# Mutating a minibinder against a bacterial mRNA interferase

The binder covered a surface of a bacterial mRNA interferase that centered on an exposed β-strand. Arginines and a neighboring loop lay along one side of this strand, and a largely hydrophobic patch along the other.

Target sequence: MSRVREAPIAPAVRRRGEIWFADLDPIVGREQAGRRPVLIISDDTFSNGPADLVIVCPMTSTLRPIRSFVVIAPPEGGVTVPSAIMCHQVRTISVKRLIERWGAVSGATQQKVSDIVRILIP

Starting binder, 64 residues: MSFFKKLLKKHPMLFEVDTDKYRFAAYAKLNDDGTLDVKIVKGNEKDKEEIKKIIYKDLKQIFR

In the starting model, the binder's first strand paired with target His88, Val90 and Thr92 through backbone hydrogen bonds, while its second helix rested on target Ile41, Phe46, Ile55, Val117 and Ile121. All structures and outcomes here were computed, and none was tested by experiment. Each mutant was made from the current lead, the best design up to that point, and compared with it.

## Asp18Asn

Binder Asp18, on the first strand, formed salt bridges with target Arg91 and Arg97 and a backbone hydrogen bond with Thr92, while lying near the like-charged Asp25. Asparagine was strongly disfavored by the calculation, and no reliable pose emerged. Because this mutation preserves size but removes charge, attraction to the arginines probably outweighed repulsion from target Asp25.

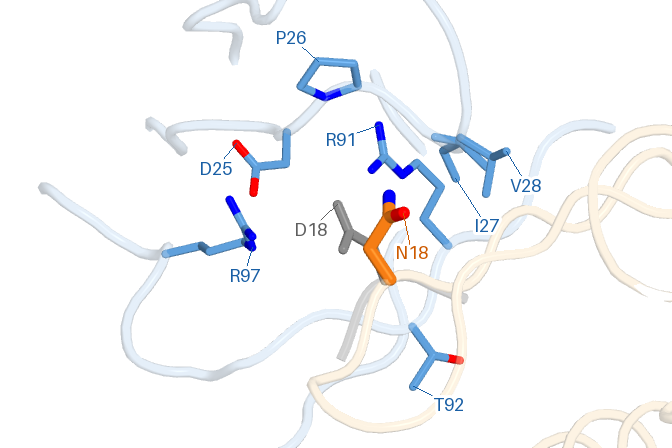
Asp18Asn overlaid on the earlier pose, with the old side chain gray, the new one orange, and target residues, including Asp25, Arg91 and Arg97, blue. In every panel, a dashed line is a polar contact in that particular model; some don't hold up in repeat predictions, and the text doesn't count them.

## Phe63Trp

At the end of the binder's second helix, Phe63 lay against target Val117, Arg118 and Ile121. Tryptophan was far inferior by the score. The binder could not be placed with confidence, perhaps because the double ring was too large for the site.

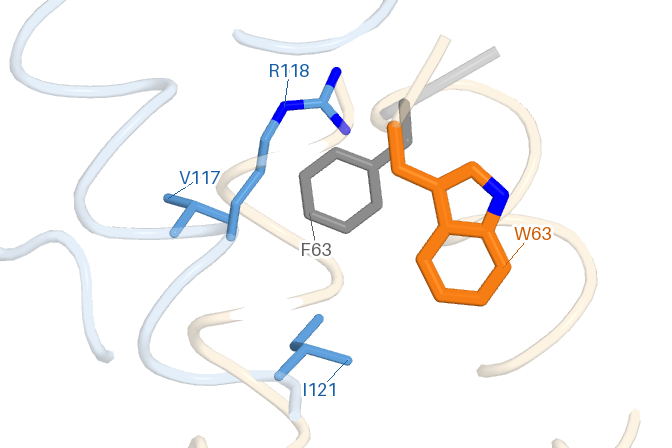
Phe63Trp superimposed on the earlier pose beside target Val117, Arg118 and Ile121.

## Asp18Phe

Besides pairing with arginines, binder Asp18 touched the nonpolar target Ile27. Phenylalanine here was predicted to be severely damaging, and the complex became uncertain. Any added hydrophobic contact apparently could not replace the carboxylate.

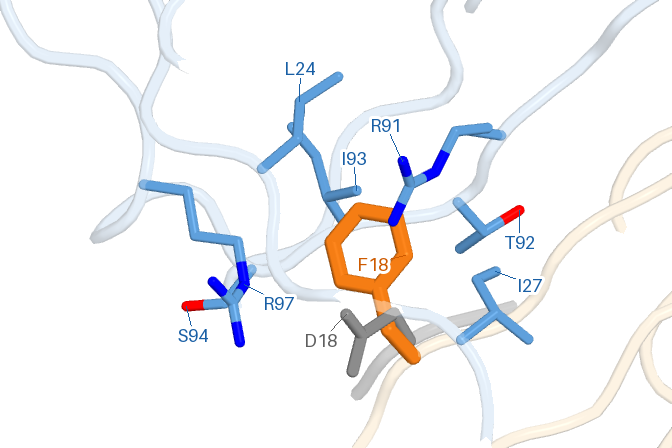
Asp18Phe laid onto the earlier pose near target Ile27, Arg91 and Arg97.

## Arg23Glu

Arg23, on the binder's second strand, sat near another positive charge, target Arg97. The calculation heavily disfavored reversing its charge and gave no dependable pose. The old contact did not explain this, although glutamate might have repelled target Asp25 or binder Asp18.

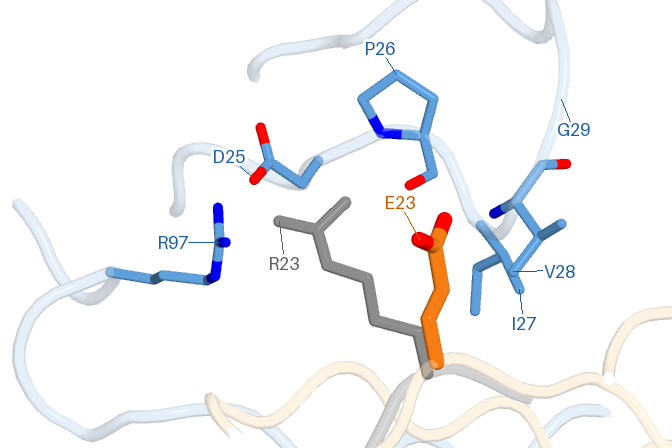
Arg23Glu overlaid on the earlier pose with target Asp25, Ile27 and Arg97.

## Lys42Leu

From the binder's third strand, Lys42 reached target Ile27. By the score, leucine was much inferior, leaving the binding mode unresolved. Leucine usually suits an isoleucine neighbor, so the cause may have been the loss of lysine's reach or charge.

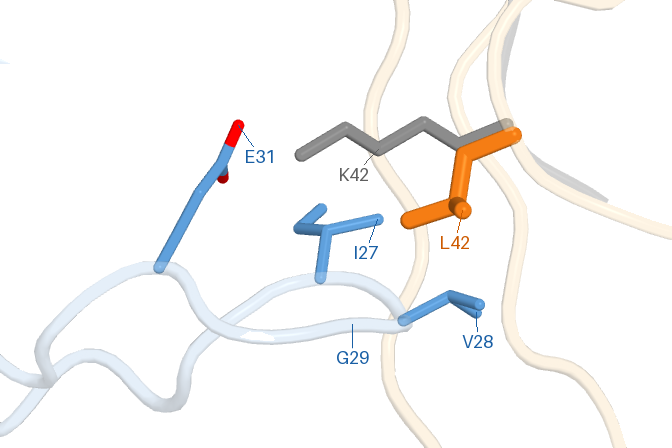
Lys42Leu placed on the earlier pose near target Ile27, Val28 and Glu31.

## Glu16Thr

Binder Glu16, on the first strand, touched target Ile27, formed a salt bridge with Arg91, and shared backbone hydrogen bonds with Val90 and Thr92. Threonine was disfavored by the calculation. It still touched target Ile27 and hydrogen-bonded to Arg91, but the salt bridge and the backbone bond to Val90 were gone. Among other shifts, binder Met13 and Leu14 each lost some packing, suggesting a looser strand pairing.

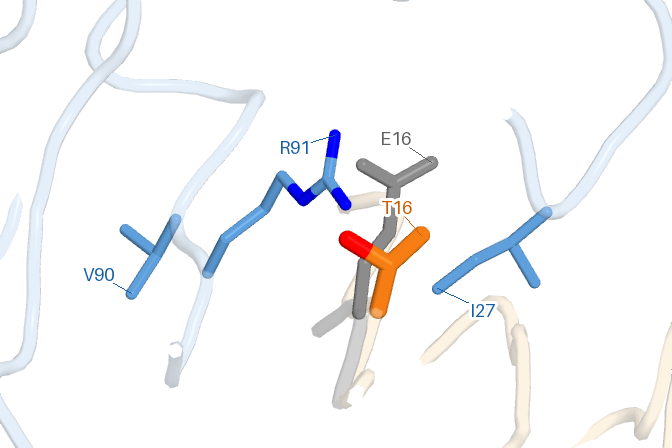
Glu16Thr beside target Ile27, Val90 and Arg91.

## Gln61Ile

Gln61, in the binder's second helix, rested on target Phe46 and Ile55, with backbone hydrogen bonds to target Arg16 and Asp43. Isoleucine was predicted to be advantageous, and this mutant became the current lead. It kept the packing but neither hydrogen bond. A fully nonpolar side chain probably matched these hydrophobic neighbors better than an amide.

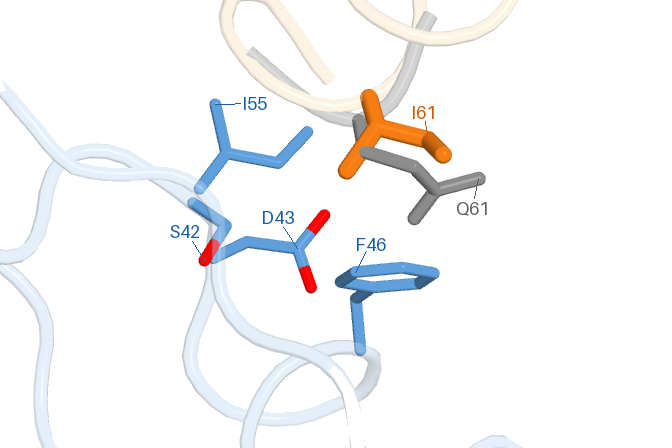
Gln61Ile with target Asp43, Phe46 and Ile55.

## His11Gln

His11, in the loop before the binder's first strand, had no persistent contact with the target. Glutamine was far inferior to the current lead by the score and yielded no trustworthy pose. Interface contacts offered no explanation; histidine may have helped shape the loop.

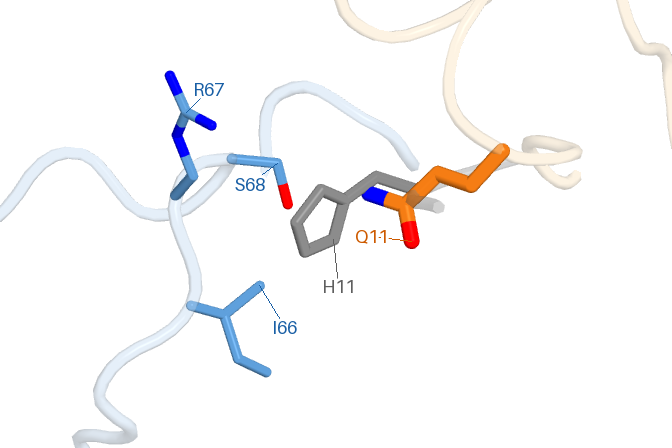
His11Gln overlaid on the earlier pose with target Ile66, Arg67 and Ser68.

## Glu16Lys

This mutation reversed the charge of binder Glu16, still salt-bridged to target Arg91. It was strongly disfavored by the calculation. No convincing complex formed, plausibly because lysine brought a positive charge up against the arginine.

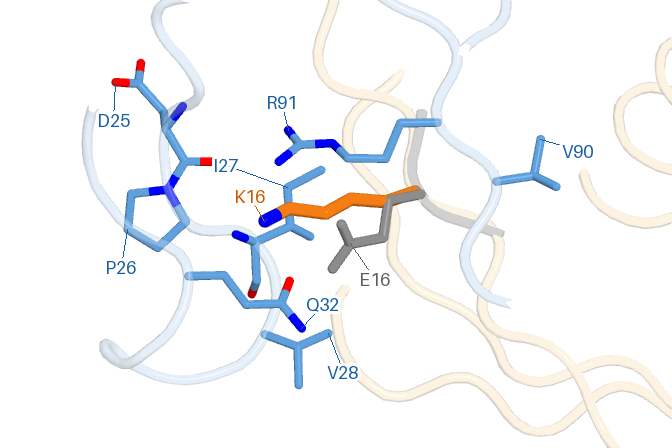
Glu16Lys superimposed on the earlier pose near target Ile27, Val90 and Arg91.

## Phe63Asp

In the current lead, binder Phe63 contacted target Val117 and Arg118. The prediction for aspartate was severely damaging, with no settled pose. Possible pairing with the arginine apparently did not compensate for losing the ring and putting a charge beside valine.

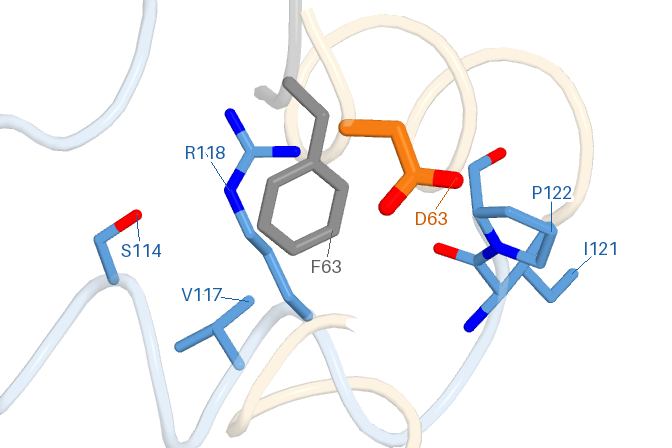
Phe63Asp laid onto the earlier pose beside target Val117, Arg118 and Ile121.

## Glu16Ile

Isoleucine replaced binder Glu16, which lay against target Ile27 and Arg91 and paired with the latter's charge. The calculation favored this mutant, making it the current lead, with Gln61Ile retained. Ile16 preserved the packing and the backbone bonds to target Val90 and Thr92. Elsewhere, the backbones of binder Ile61 and Arg64 gained hydrogen bonds to target Arg16, binder Asp18 lost its salt bridge to target Arg91, and binder Arg23 no longer lay near target Arg97.

Branching at the β-carbon suits strands, but threonine has that too. Isoleucine's larger nonpolar surface may have made the difference, although the two were tried in different backgrounds.

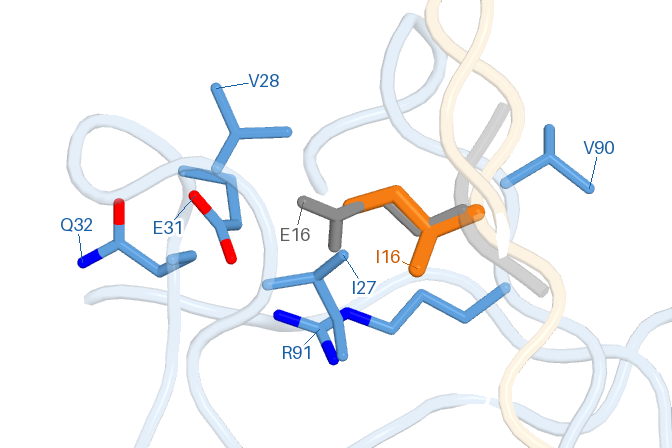
Glu16Ile beside target Ile27, Val90 and Arg91.

## Asp58His

Asp58, on the binder's second helix, touched target Ile55 and hydrogen-bonded to Thr92. Histidine was markedly inferior by the score. The binder adopted another pose, with His58 against target Ala51 and Leu53, suggesting that the short aspartate had helped position the helix.

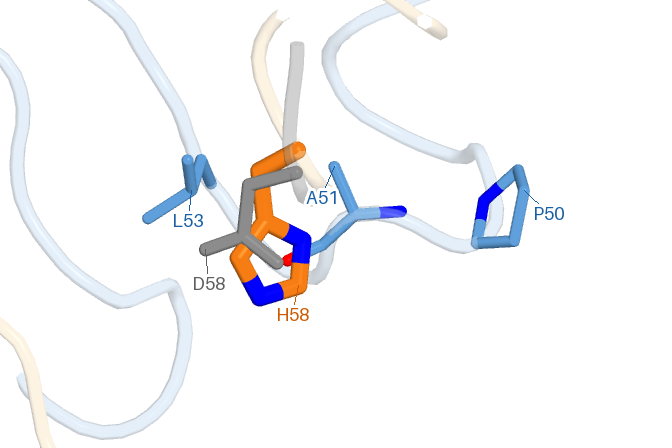
Asp58His near target Pro50, Ala51 and Leu53, with the old binder laid onto the new pose.

## Ile61Gln

Binder Ile61 now contacted target Ser42, Phe46 and Ile55, and its backbone bonded to target Arg16. Restoring glutamine was predicted to be highly damaging. No reliable pose remained, supporting a preference for nonpolar packing here. Since the starting design had docked with glutamine, its effect apparently depended on binder position 16.

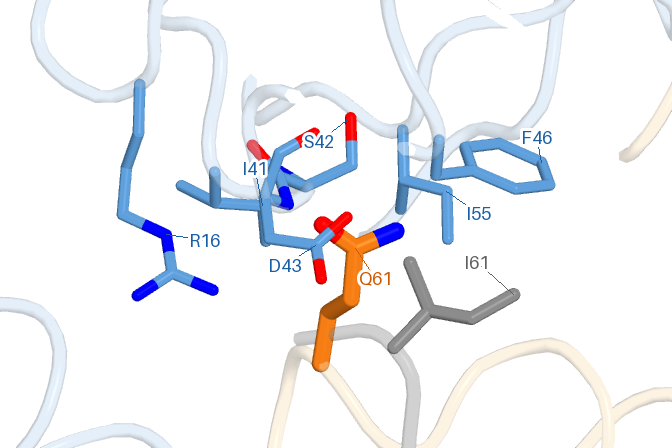
Ile61Gln overlaid on the earlier pose with target Arg16, Ser42, Phe46 and Ile55.

## Ala28Phe

Ala28, on the binder's second strand, only grazed target Ile121. The calculation strongly disfavored phenylalanine. The new ring and binder Phe15 both reached target Leu120, but binder Met13 and Leu30 lost target Ile121, and binder Ile61 lost target Ser42. The added bulk probably displaced existing packing.

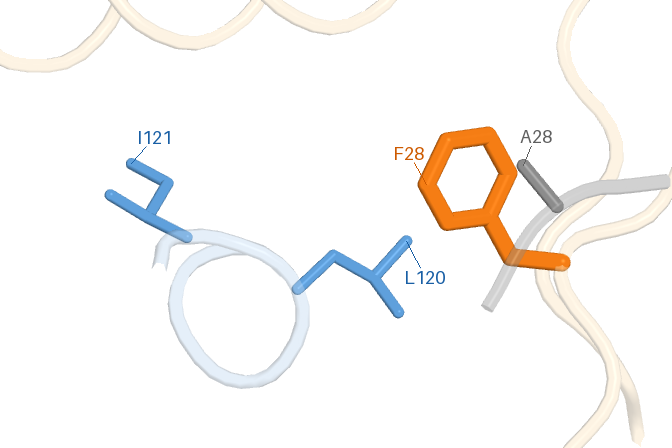
Ala28Phe with target Leu120 and Ile121.

## Met13Val

Just before the binder's first strand, Met13 nestled against target His88, Leu120 and Ile121. By the score, valine was far inferior. The pose changed, leaving Val13 in only faint contact with target Val90, Arg91 and Thr92. A short, branched side chain likely could not span the space that methionine had filled.

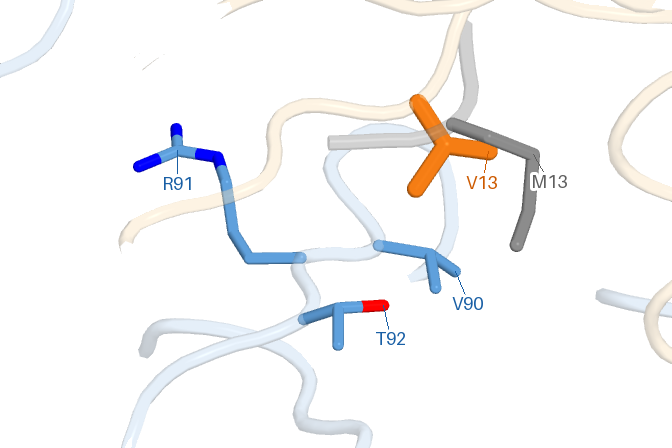
Met13Val near target Val90, Arg91 and Thr92, with the old binder superimposed on the new pose.

## Lys6Phe

Lys6, in the binder's first helix, made no lasting target contact. Phenylalanine was heavily disfavored by the calculation. It made none either, while binder Met13 traded target Leu120 for Val117, and binder Arg64 lost its hydrogen bond to target Arg16. These indirect shifts did not clearly explain so large a penalty.

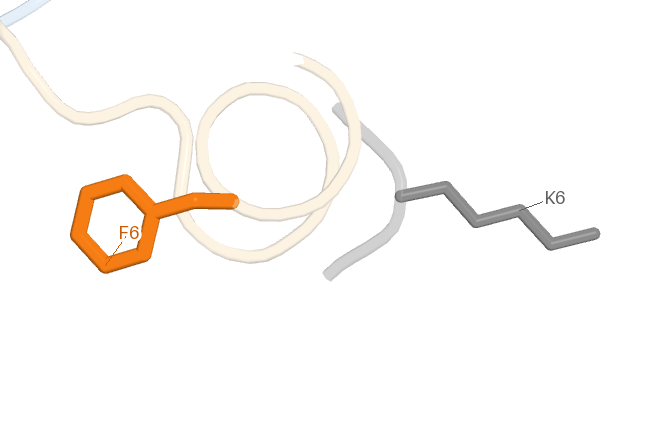
Lys6Phe with the old binder laid onto the new pose and no target residue close enough to draw.

## Asp20Glu

Binder Asp20, in the loop after the first strand, also lacked a consistent target partner. Lengthening it to glutamate was predicted to be severely damaging, and the binder's placement became uncertain. No contact accounted for this, though aspartate often stabilizes tight turns.

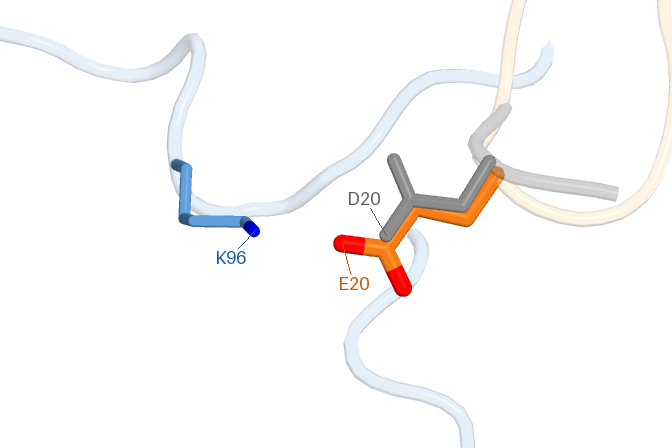
Asp20Glu overlaid on the earlier pose near target Lys96.

## The resulting design

The best design carried Glu16Ile and Gln61Ile. It was far superior to the start by the score, and its interface was predicted with confidence.

Final sequence: MSFFKKLLKKHPMLFIVDTDKYRFAAYAKLNDDGTLDVKIVKGNEKDKEEIKKIIYKDLKIIFR

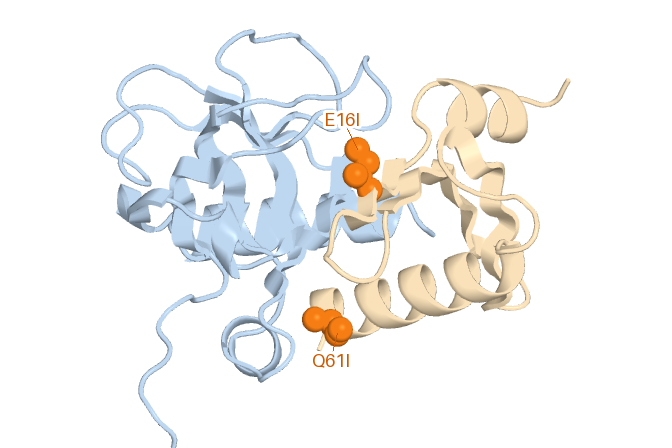
The whole final complex, with the target pale blue, the binder pale orange, and the Ile16 and Ile61 side chains as orange spheres.

## What this target wants from a binder

The predictions favored a binder strand whose residues 14, 16 and 18 paired with the backbone of target His88, Val90 and Thr92. Isoleucine did best at position 16, against target Ile27 and Arg91, whereas position 18 called for aspartate, facing target Arg97.

On the binder's second helix, they favored a short hydrogen-bonding Asp58 near target Thr92, nonpolar Ile61 on target Phe46 and Ile55, and phenylalanine at 63 against target Val117 and Arg118. The long, flexible binder Met13 covered target Leu120 and Ile121. Binder Leu59, Ile62 and Arg64 added packing and a salt bridge to target Asp43, but were never varied.

The calculations argued against lysine or threonine at binder position 16, losing the charge at 18, shortening 13, enlarging 28 or 58, glutamine at 61, and tryptophan or aspartate at 63. They also favored keeping binder Lys6, His11, Asp20, Arg23 and Lys42, where little or no target contact did not mean freedom to mutate.